The target was a CARD domain-containing protein from Clupeocephala.

Target sequence: MNKMESSEDSAQFVDKYMPQLIQRVTMVMPIADELLAEDMIHEEMYSNISAARTNQSKMRELFKALHSGGNKVKSTFLSTLRENEPNLVQDLVIALTKSPLYVIVFINYIFFFSHL

Starting minibinder sequence: SMEDELYAAADRLRQALENTDSYEEILAVLRKLNQVAFLAGMTGEHAQRVYRIVFPSQENVEKIRRVVARLAKEA

Co-folded model of the target and the binder:
């Protein structure tokens, strides 16, 4: 069974870092534009994001769409975020991969799939 | 390509495992591989190849197990 492990990992990443993403993302509308173009969010959701006055409130509206859309939408969001905010993504991934628990999970993942 | 970067990072971990017993050096390279794997969206097929690159011998397996065990104690 080939699950999209990167999609689930992306969703967990987005959920884990939601507070920092809300506070730090500035290129919200370019990200929303790409999500709309990819049919990852609906016109109504896009309109709500556009209408919000601050980056923070735009991101809060965007997170409603991410939670509604699930793993695929969160994965697309992360890809788009990486394109628009590469230093932010790099900082967060570095922080994630320094965690002892995440490193242990990673090596167990390598060993698990090597036996299949 | 991201796949090329992933396999290059895996080869660097193999080299570290073969060339040093330093916990800190091996852990740093392992963390870098983890970063690249996350950004590349590594799948099970990629993980299988990463395993074959990093662990051509039981010696490398034993070294990584010791690094992971020490890391787990410090967590």
């Amino acid at each position: 069974m080939n699950k999209m492990e990167s999609s689930e990992d992306s969703a967990q990443f987005v959920d884990k870092y939601m507070p920092q993403l809300i506070q730090r993302v500035t290129m919200v509308m370019p990200i929303a534009d790409e999500l709309l173009a990819e049919d990852m969010i609906h016109e109504e959701m896009y309109s709500n994001i556009s209408a919000a006055r601050t980056n923070q409130s735009k991101m809060r509206e965007l997170f409603k769409a991410l939670h509604s859309g699930g793993n695929k939408v969160k994965s697309t969001f992360l890809s788009t975020l990486r394109e628009n905010e590469p230093n932010l993504v790099q900082d967060l991934v570095i922080a994630l991969t320094k965690s002892p628990l995440y490193v242990i999970v990673f090596i167990n993942y390598i060993f698990f799939f090597s036996h299949l | 390509s991201m796949e090329d970067e992933l396999y290059a990072a895996a080869d660097r971990l193999r080299q570290a495992l073969e060339n040093t017993d330093s916990y800190e050096e091996i852990l740093a390279v392992l963390r870098k591989l983890n970063q690249v794997a996350f950004l590349a969206g590594m799948t099970g097929e990629h993980a299988q190849r990463v395993y074959r690159i990093v662990f051509p011998s039981q010696e490398n397996v034993e070294k990584i197990r010791r690094v992971v065990a020490r890391l787990a104690k410090e967590a």

The structures and binding effects described here, however plausible, were all predicted and not measured.

The first trial, p.Leu30Phe, was predicted to impair binding severely relative to the parent (the best design so far, here the starting one). Leu30, in binder helix 2, had packed against target Val103 and Phe106, whereas the variant could not be placed reliably on the target. Phenylalanine is also hydrophobic, so the difficulty probably lay in fitting a larger, rigid ring into leucine's space.

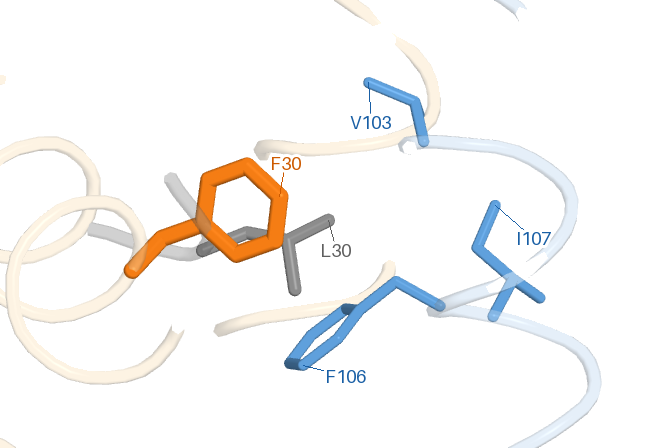
The p.Leu30Phe change, with the old side chain in gray, the new one in orange, and target Val103, Phe106 and Ile107 in blue. Throughout, dashed lines are the polar contacts of just the one model drawn; the text follows the consensus of the predictions, so the two can differ.

In binder helix 3, p.Gln48Val was computed to be highly unfavorable. The glutamine had formed a hydrogen bond to the backbone of target Phe113; with valine, no dependable binding arrangement emerged. Valine is short and branches close to the backbone, so it may have both lacked the reach for this contact and suited the helix less well.

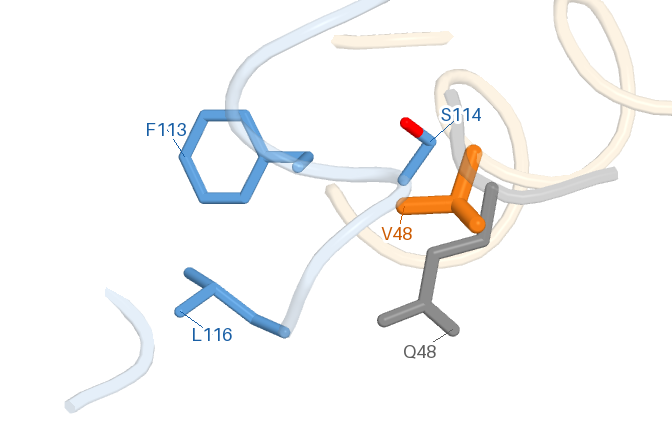
The p.Gln48Val variant overlaid on the parent's pose, beside target Phe113, Ser114 and Leu116.

At the binder's C-terminus, p.Ala75Pro greatly impaired predicted binding. Ala75, a loop residue, had only grazed target Pro100, yet the proline variant had no well-defined position on the target. So faint a contact did not explain so large an effect.

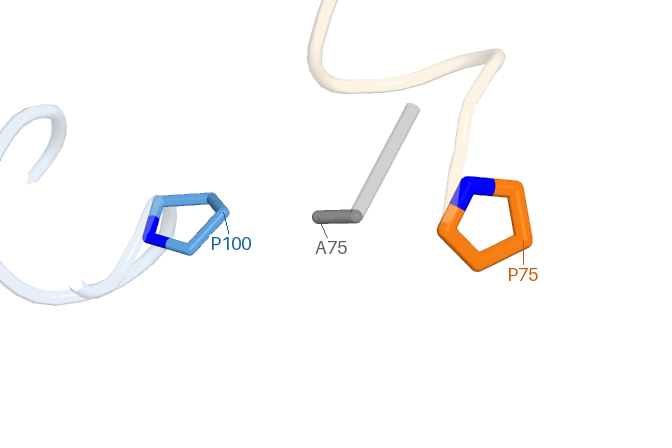
Target Pro100 with p.Ala75Pro superimposed on the parent's pose.

The next trial, p.Tyr51Phe in binder helix 3, was computed to be strongly unfavorable. Tyr51 had rested against target Ile110, Phe111 and Ser114, and the modelled complex became uncertain without it. The change removed only a hydroxyl group, which suggested that the ring's polar tip mattered, although no hydrogen bond to the target was identified to support that reading.

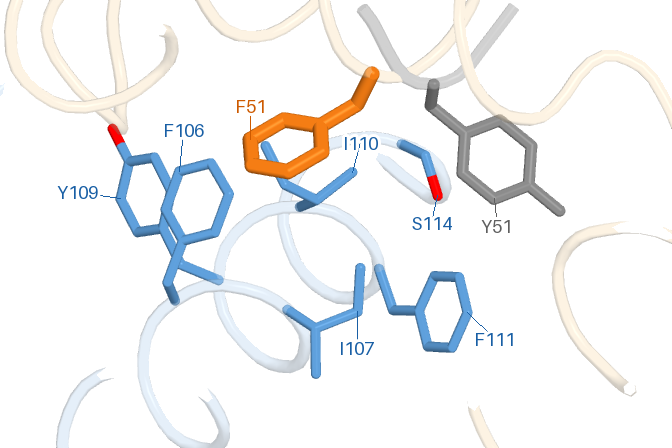
The p.Tyr51Phe variant in the parent's pose, with target Phe106, Ile107, Tyr109, Ile110, Phe111 and Ser114.

Binding was predicted to be badly impaired by p.Leu33Lys in binder helix 2. Leu33 had contacted the ring of target Phe106, and the lysine variant yielded no trustworthy complex. Burying a charge without a partner costs it the water that stabilizes it, a plausible penalty at this nonpolar contact.

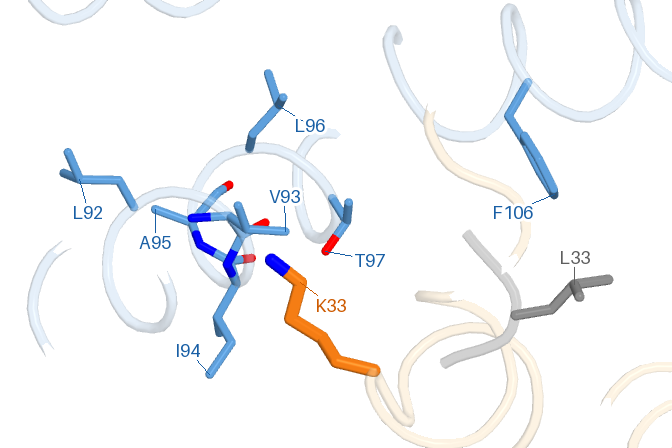
An overlay of p.Leu33Lys on the parent's pose, showing target Leu92 through Thr97 and Phe106.

Back in binder helix 3, p.Tyr51Leu was computed to be very unfavorable. Tyrosine's packing with target Ile110, Phe111 and Ser114 gave way to an unreliable placement. Since phenylalanine had also fared poorly, hydrophobic character alone seemed insufficient at this position.

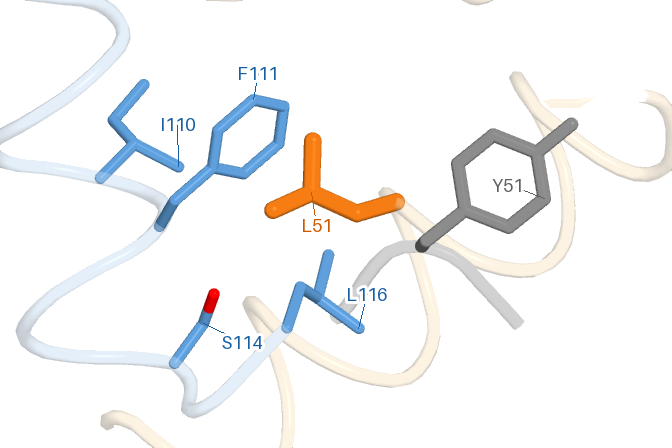
A close-up of p.Tyr51Leu with target Ile110, Phe111, Ser114 and Leu116.

The change p.Asn34Asp, in binder helix 2, was predicted to impair binding sharply. Asn34 had nestled among target Thr97, Tyr102 and Phe106, while the variant's position could not be established. Aspartate has nearly the same shape as asparagine, so the likelier cause was chemical: a negative charge in place of a neutral amide, close to aromatic rings.

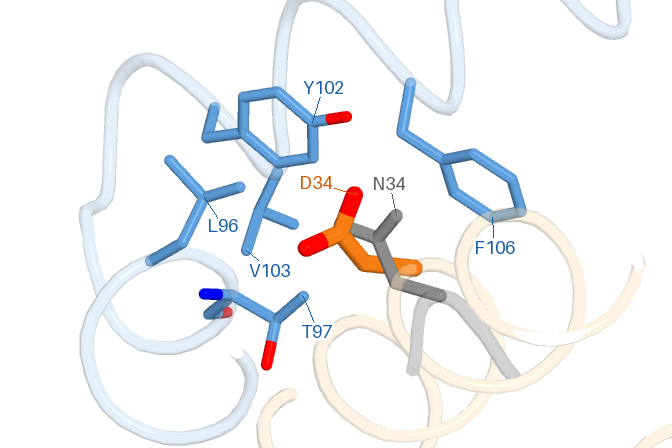
The p.Asn34Asp variant mapped onto the parent's pose, near target Leu96, Thr97, Tyr102, Val103 and Phe106.

For p.Arg31Lys, in the same helix, the computed effect was highly unfavorable. Arg31 had lain against target Lys98 and hydrogen-bonded to its backbone; the lysine variant gave no credible bound structure. The positive charge was preserved, so arginine's longer reach and flat, hydrogen-donating guanidinium group may have been what counted.

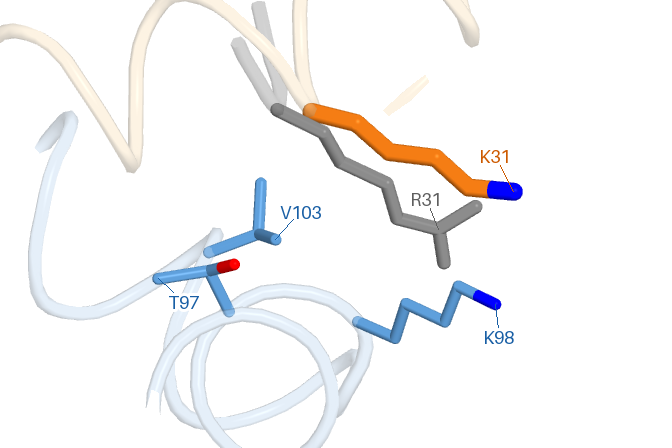
Target Thr97, Lys98 and Val103 around p.Arg31Lys, shown in the parent's pose.

In binder helix 3, p.Gln48Lys was predicted to improve binding. Glutamine's hydrogen bond to the backbone of target Phe113 was replaced by packing against Phe113 and Leu116. Lysine's long hydrocarbon stem can lie along nonpolar groups while its charged tip stays in water. Together with the valine result, this suggested that length and flexibility mattered more here than the hydrogen bond. The variant became the new parent.

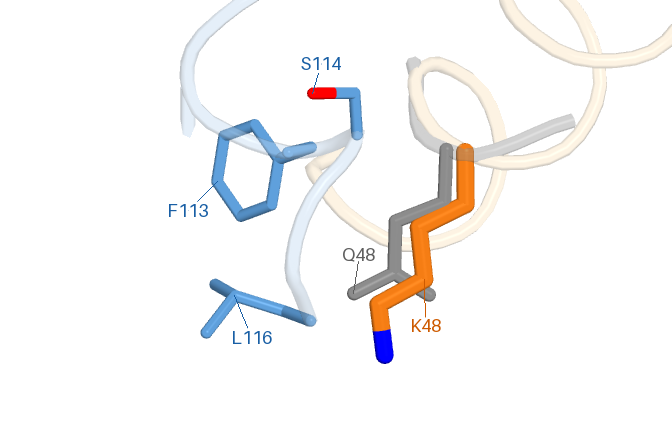
A close-up of p.Gln48Lys with target Phe113, Ser114 and Leu116.

On the Lys48 parent, p.Phe38Tyr was computed to be strongly unfavorable. Phe38, in binder helix 2, had sat among target Asp9, Phe13, Leu78, Val93 and Leu96, but the tyrosine variant could not be positioned with confidence. This mostly hydrophobic pocket perhaps offered too little room or too little polar compensation for an added hydroxyl.

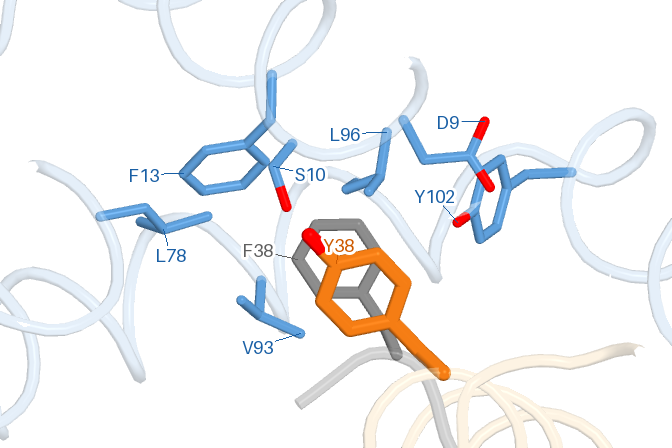
The p.Phe38Tyr variant overlaid on the parent's pose, among target Asp9, Ser10, Phe13, Leu78, Val93, Leu96 and Tyr102.

One position earlier in the binder, p.Ala37Leu was predicted to impair binding greatly. Alanine's methyl group had met target Phe106, and no reliable complex was found with leucine. A side chain as short as alanine's touches its partner only at close range, so leucine probably crowded the ring.

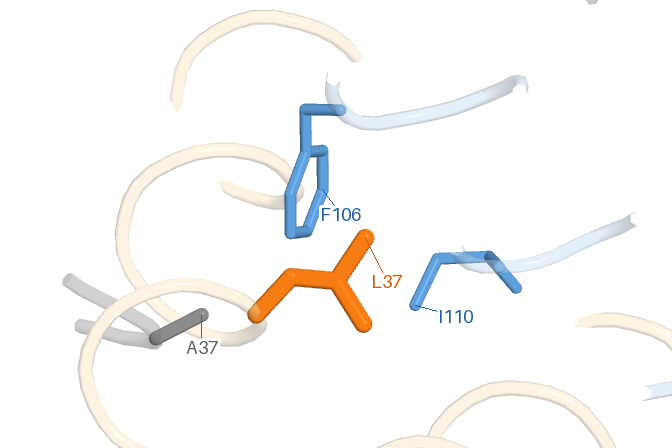
Target Phe106 and Ile110 with p.Ala37Leu superimposed on the parent's pose.

The trial of p.Asn34Trp, also in binder helix 2, was computed to be very unfavorable. Tryptophan kept the contacts with target Thr97 and Phe106, lost Tyr102, and reached Val93 and Leu96. Elsewhere, packing disappeared between binder Arg31 and target Lys98, binder Phe38 and target Leu96, and binder Leu39 and target Val93. The bulky ring apparently gained its contacts at its neighbors' expense. Alongside the aspartate result, this pointed to a need for a compact, neutral residue.

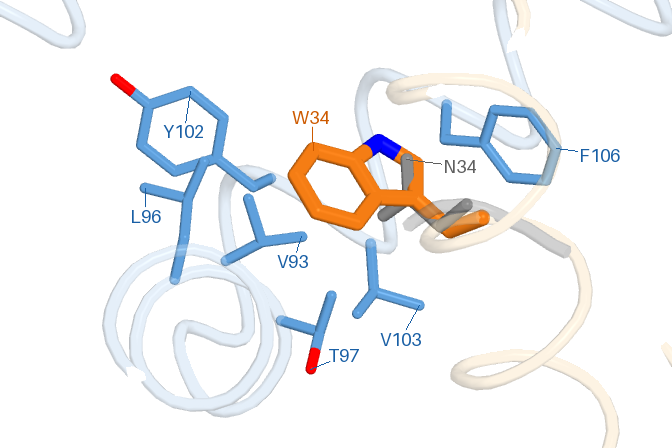
The p.Asn34Trp change amid target Val93, Leu96, Thr97, Tyr102, Val103 and Phe106.

Near the start of binder helix 3, p.Gly44Pro was computed to be favorable. In the parent, Gly44 had only brushed target Tyr109 and Phe113, whereas proline packed against Phe113. Proline's ring pairs well with aromatic faces, and its restricted backbone is often accommodated in the first turn of a helix, so both packing and rigidity may have helped. The change was carried forward with Lys48.

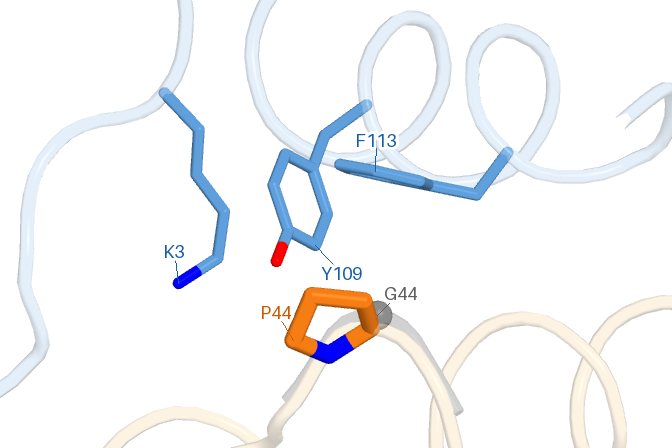
A close-up of p.Gly44Pro with target Lys3, Tyr109 and Phe113.

Against this new parent, p.Ala37Val in binder helix 2 severely impaired predicted binding. Alanine had still contacted target Phe106, and the valine variant had no convincing placement. Valine is smaller than leucine, but even its bulk seemed too much for this spot, and its weaker preference for helices may have added to the cost.

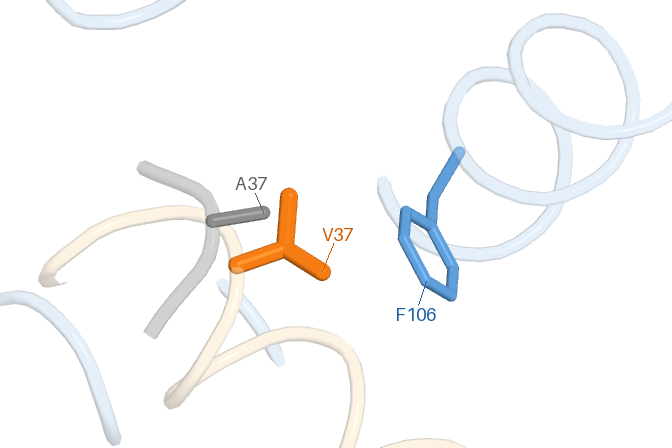
The p.Ala37Val change beside target Phe106.

When p.Tyr51Leu was tried on the parent carrying Pro44 and Lys48, it was computed to be highly unfavorable. This time the complex could be modelled: leucine retained tyrosine's contacts with target Ile110, Phe111 and Ser114 and added Leu116. However, binder Val50 no longer packed against target Ile110, nor binder Phe55 against target Ile107. Tyrosine may therefore have helped to seat the surrounding binder residues, a role that its own contacts would not reveal.

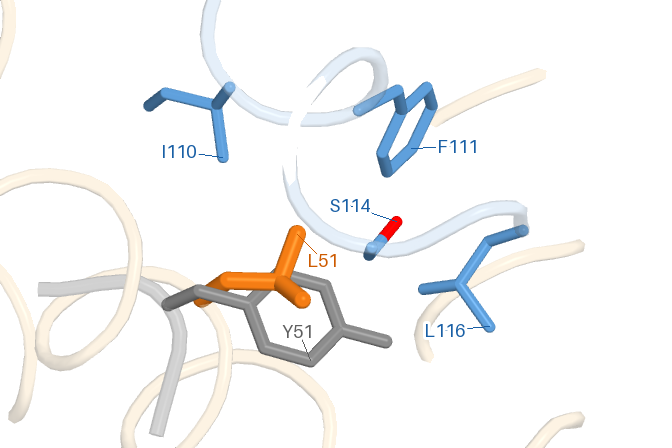
Target Ile110, Phe111, Ser114 and Leu116 around the p.Tyr51Leu change.

In the loop between binder helices 2 and 3, p.Met42Trp was computed to be roughly neutral. Met42 had packed against target Tyr109 and Ile110; tryptophan did the same and also reached Phe106. The loop seemingly had room for a large hydrophobic group, but the extra contact brought no clear predicted gain, and the parent was retained.

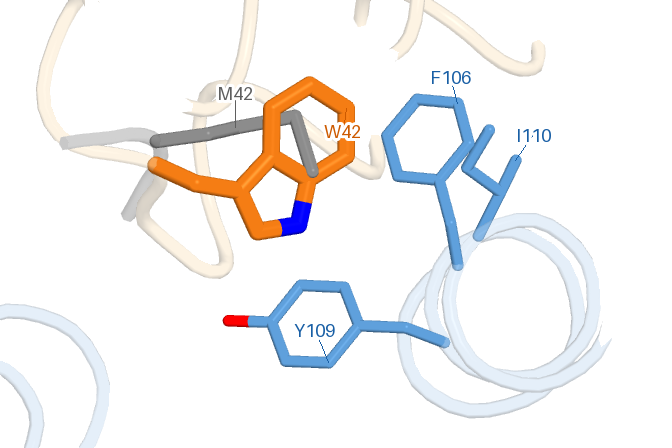
A close-up of p.Met42Trp with target Phe106, Tyr109 and Ile110.

The best design overall was p.Gly44Pro/p.Gln48Lys, a combination predicted to improve binding greatly over the starting minibinder.

Final sequence: SMEDELYAAADRLRQALENTDSYEEILAVLRKLNQVAFLAGMTPEHAKRVYRIVFPSQENVEKIRRVVARLAKEA

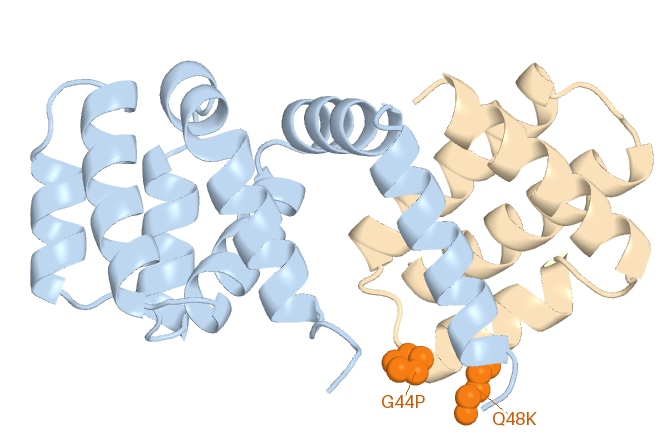
The whole final complex, with the target in pale blue, the binder in pale orange, and the side chains of p.Gly44Pro/p.Gln48Lys as orange spheres.

The predictions favored a binder that closely fitted the target's largely hydrophobic stretch from Val93 to Leu116. In binder helix 2, that meant aliphatic Leu30 and Leu33, compact and neutral Asn34, and small Ala37 around target Phe106. It also meant the nonpolar ring of binder Phe38 in the pocket of target Phe13, Leu78, Val93 and Leu96, and binder Arg31 hydrogen-bonding to the target backbone at Thr97 and Lys98. In binder helix 3, they favored proline at 44 and a long, flexible lysine at 48, both against target Phe113, with tyrosine kept at 51. Binder position 42 accepted methionine or tryptophan. Binder Phe55, Val61, Ile64, Val68 and Leu71 completed the hydrophobic face, though none was varied.

The predictions weighed against added bulk at binder positions 30, 34 and 37, a positive charge at 33, a negative one at 34, a short branched residue at 48, and proline at 75. Even conservative substitutions at 31, 38 and 51 were computed to be costly. The predicted gains came from leaving the closely fitted center intact and adding packing at its edge, around target Phe113 and Leu116.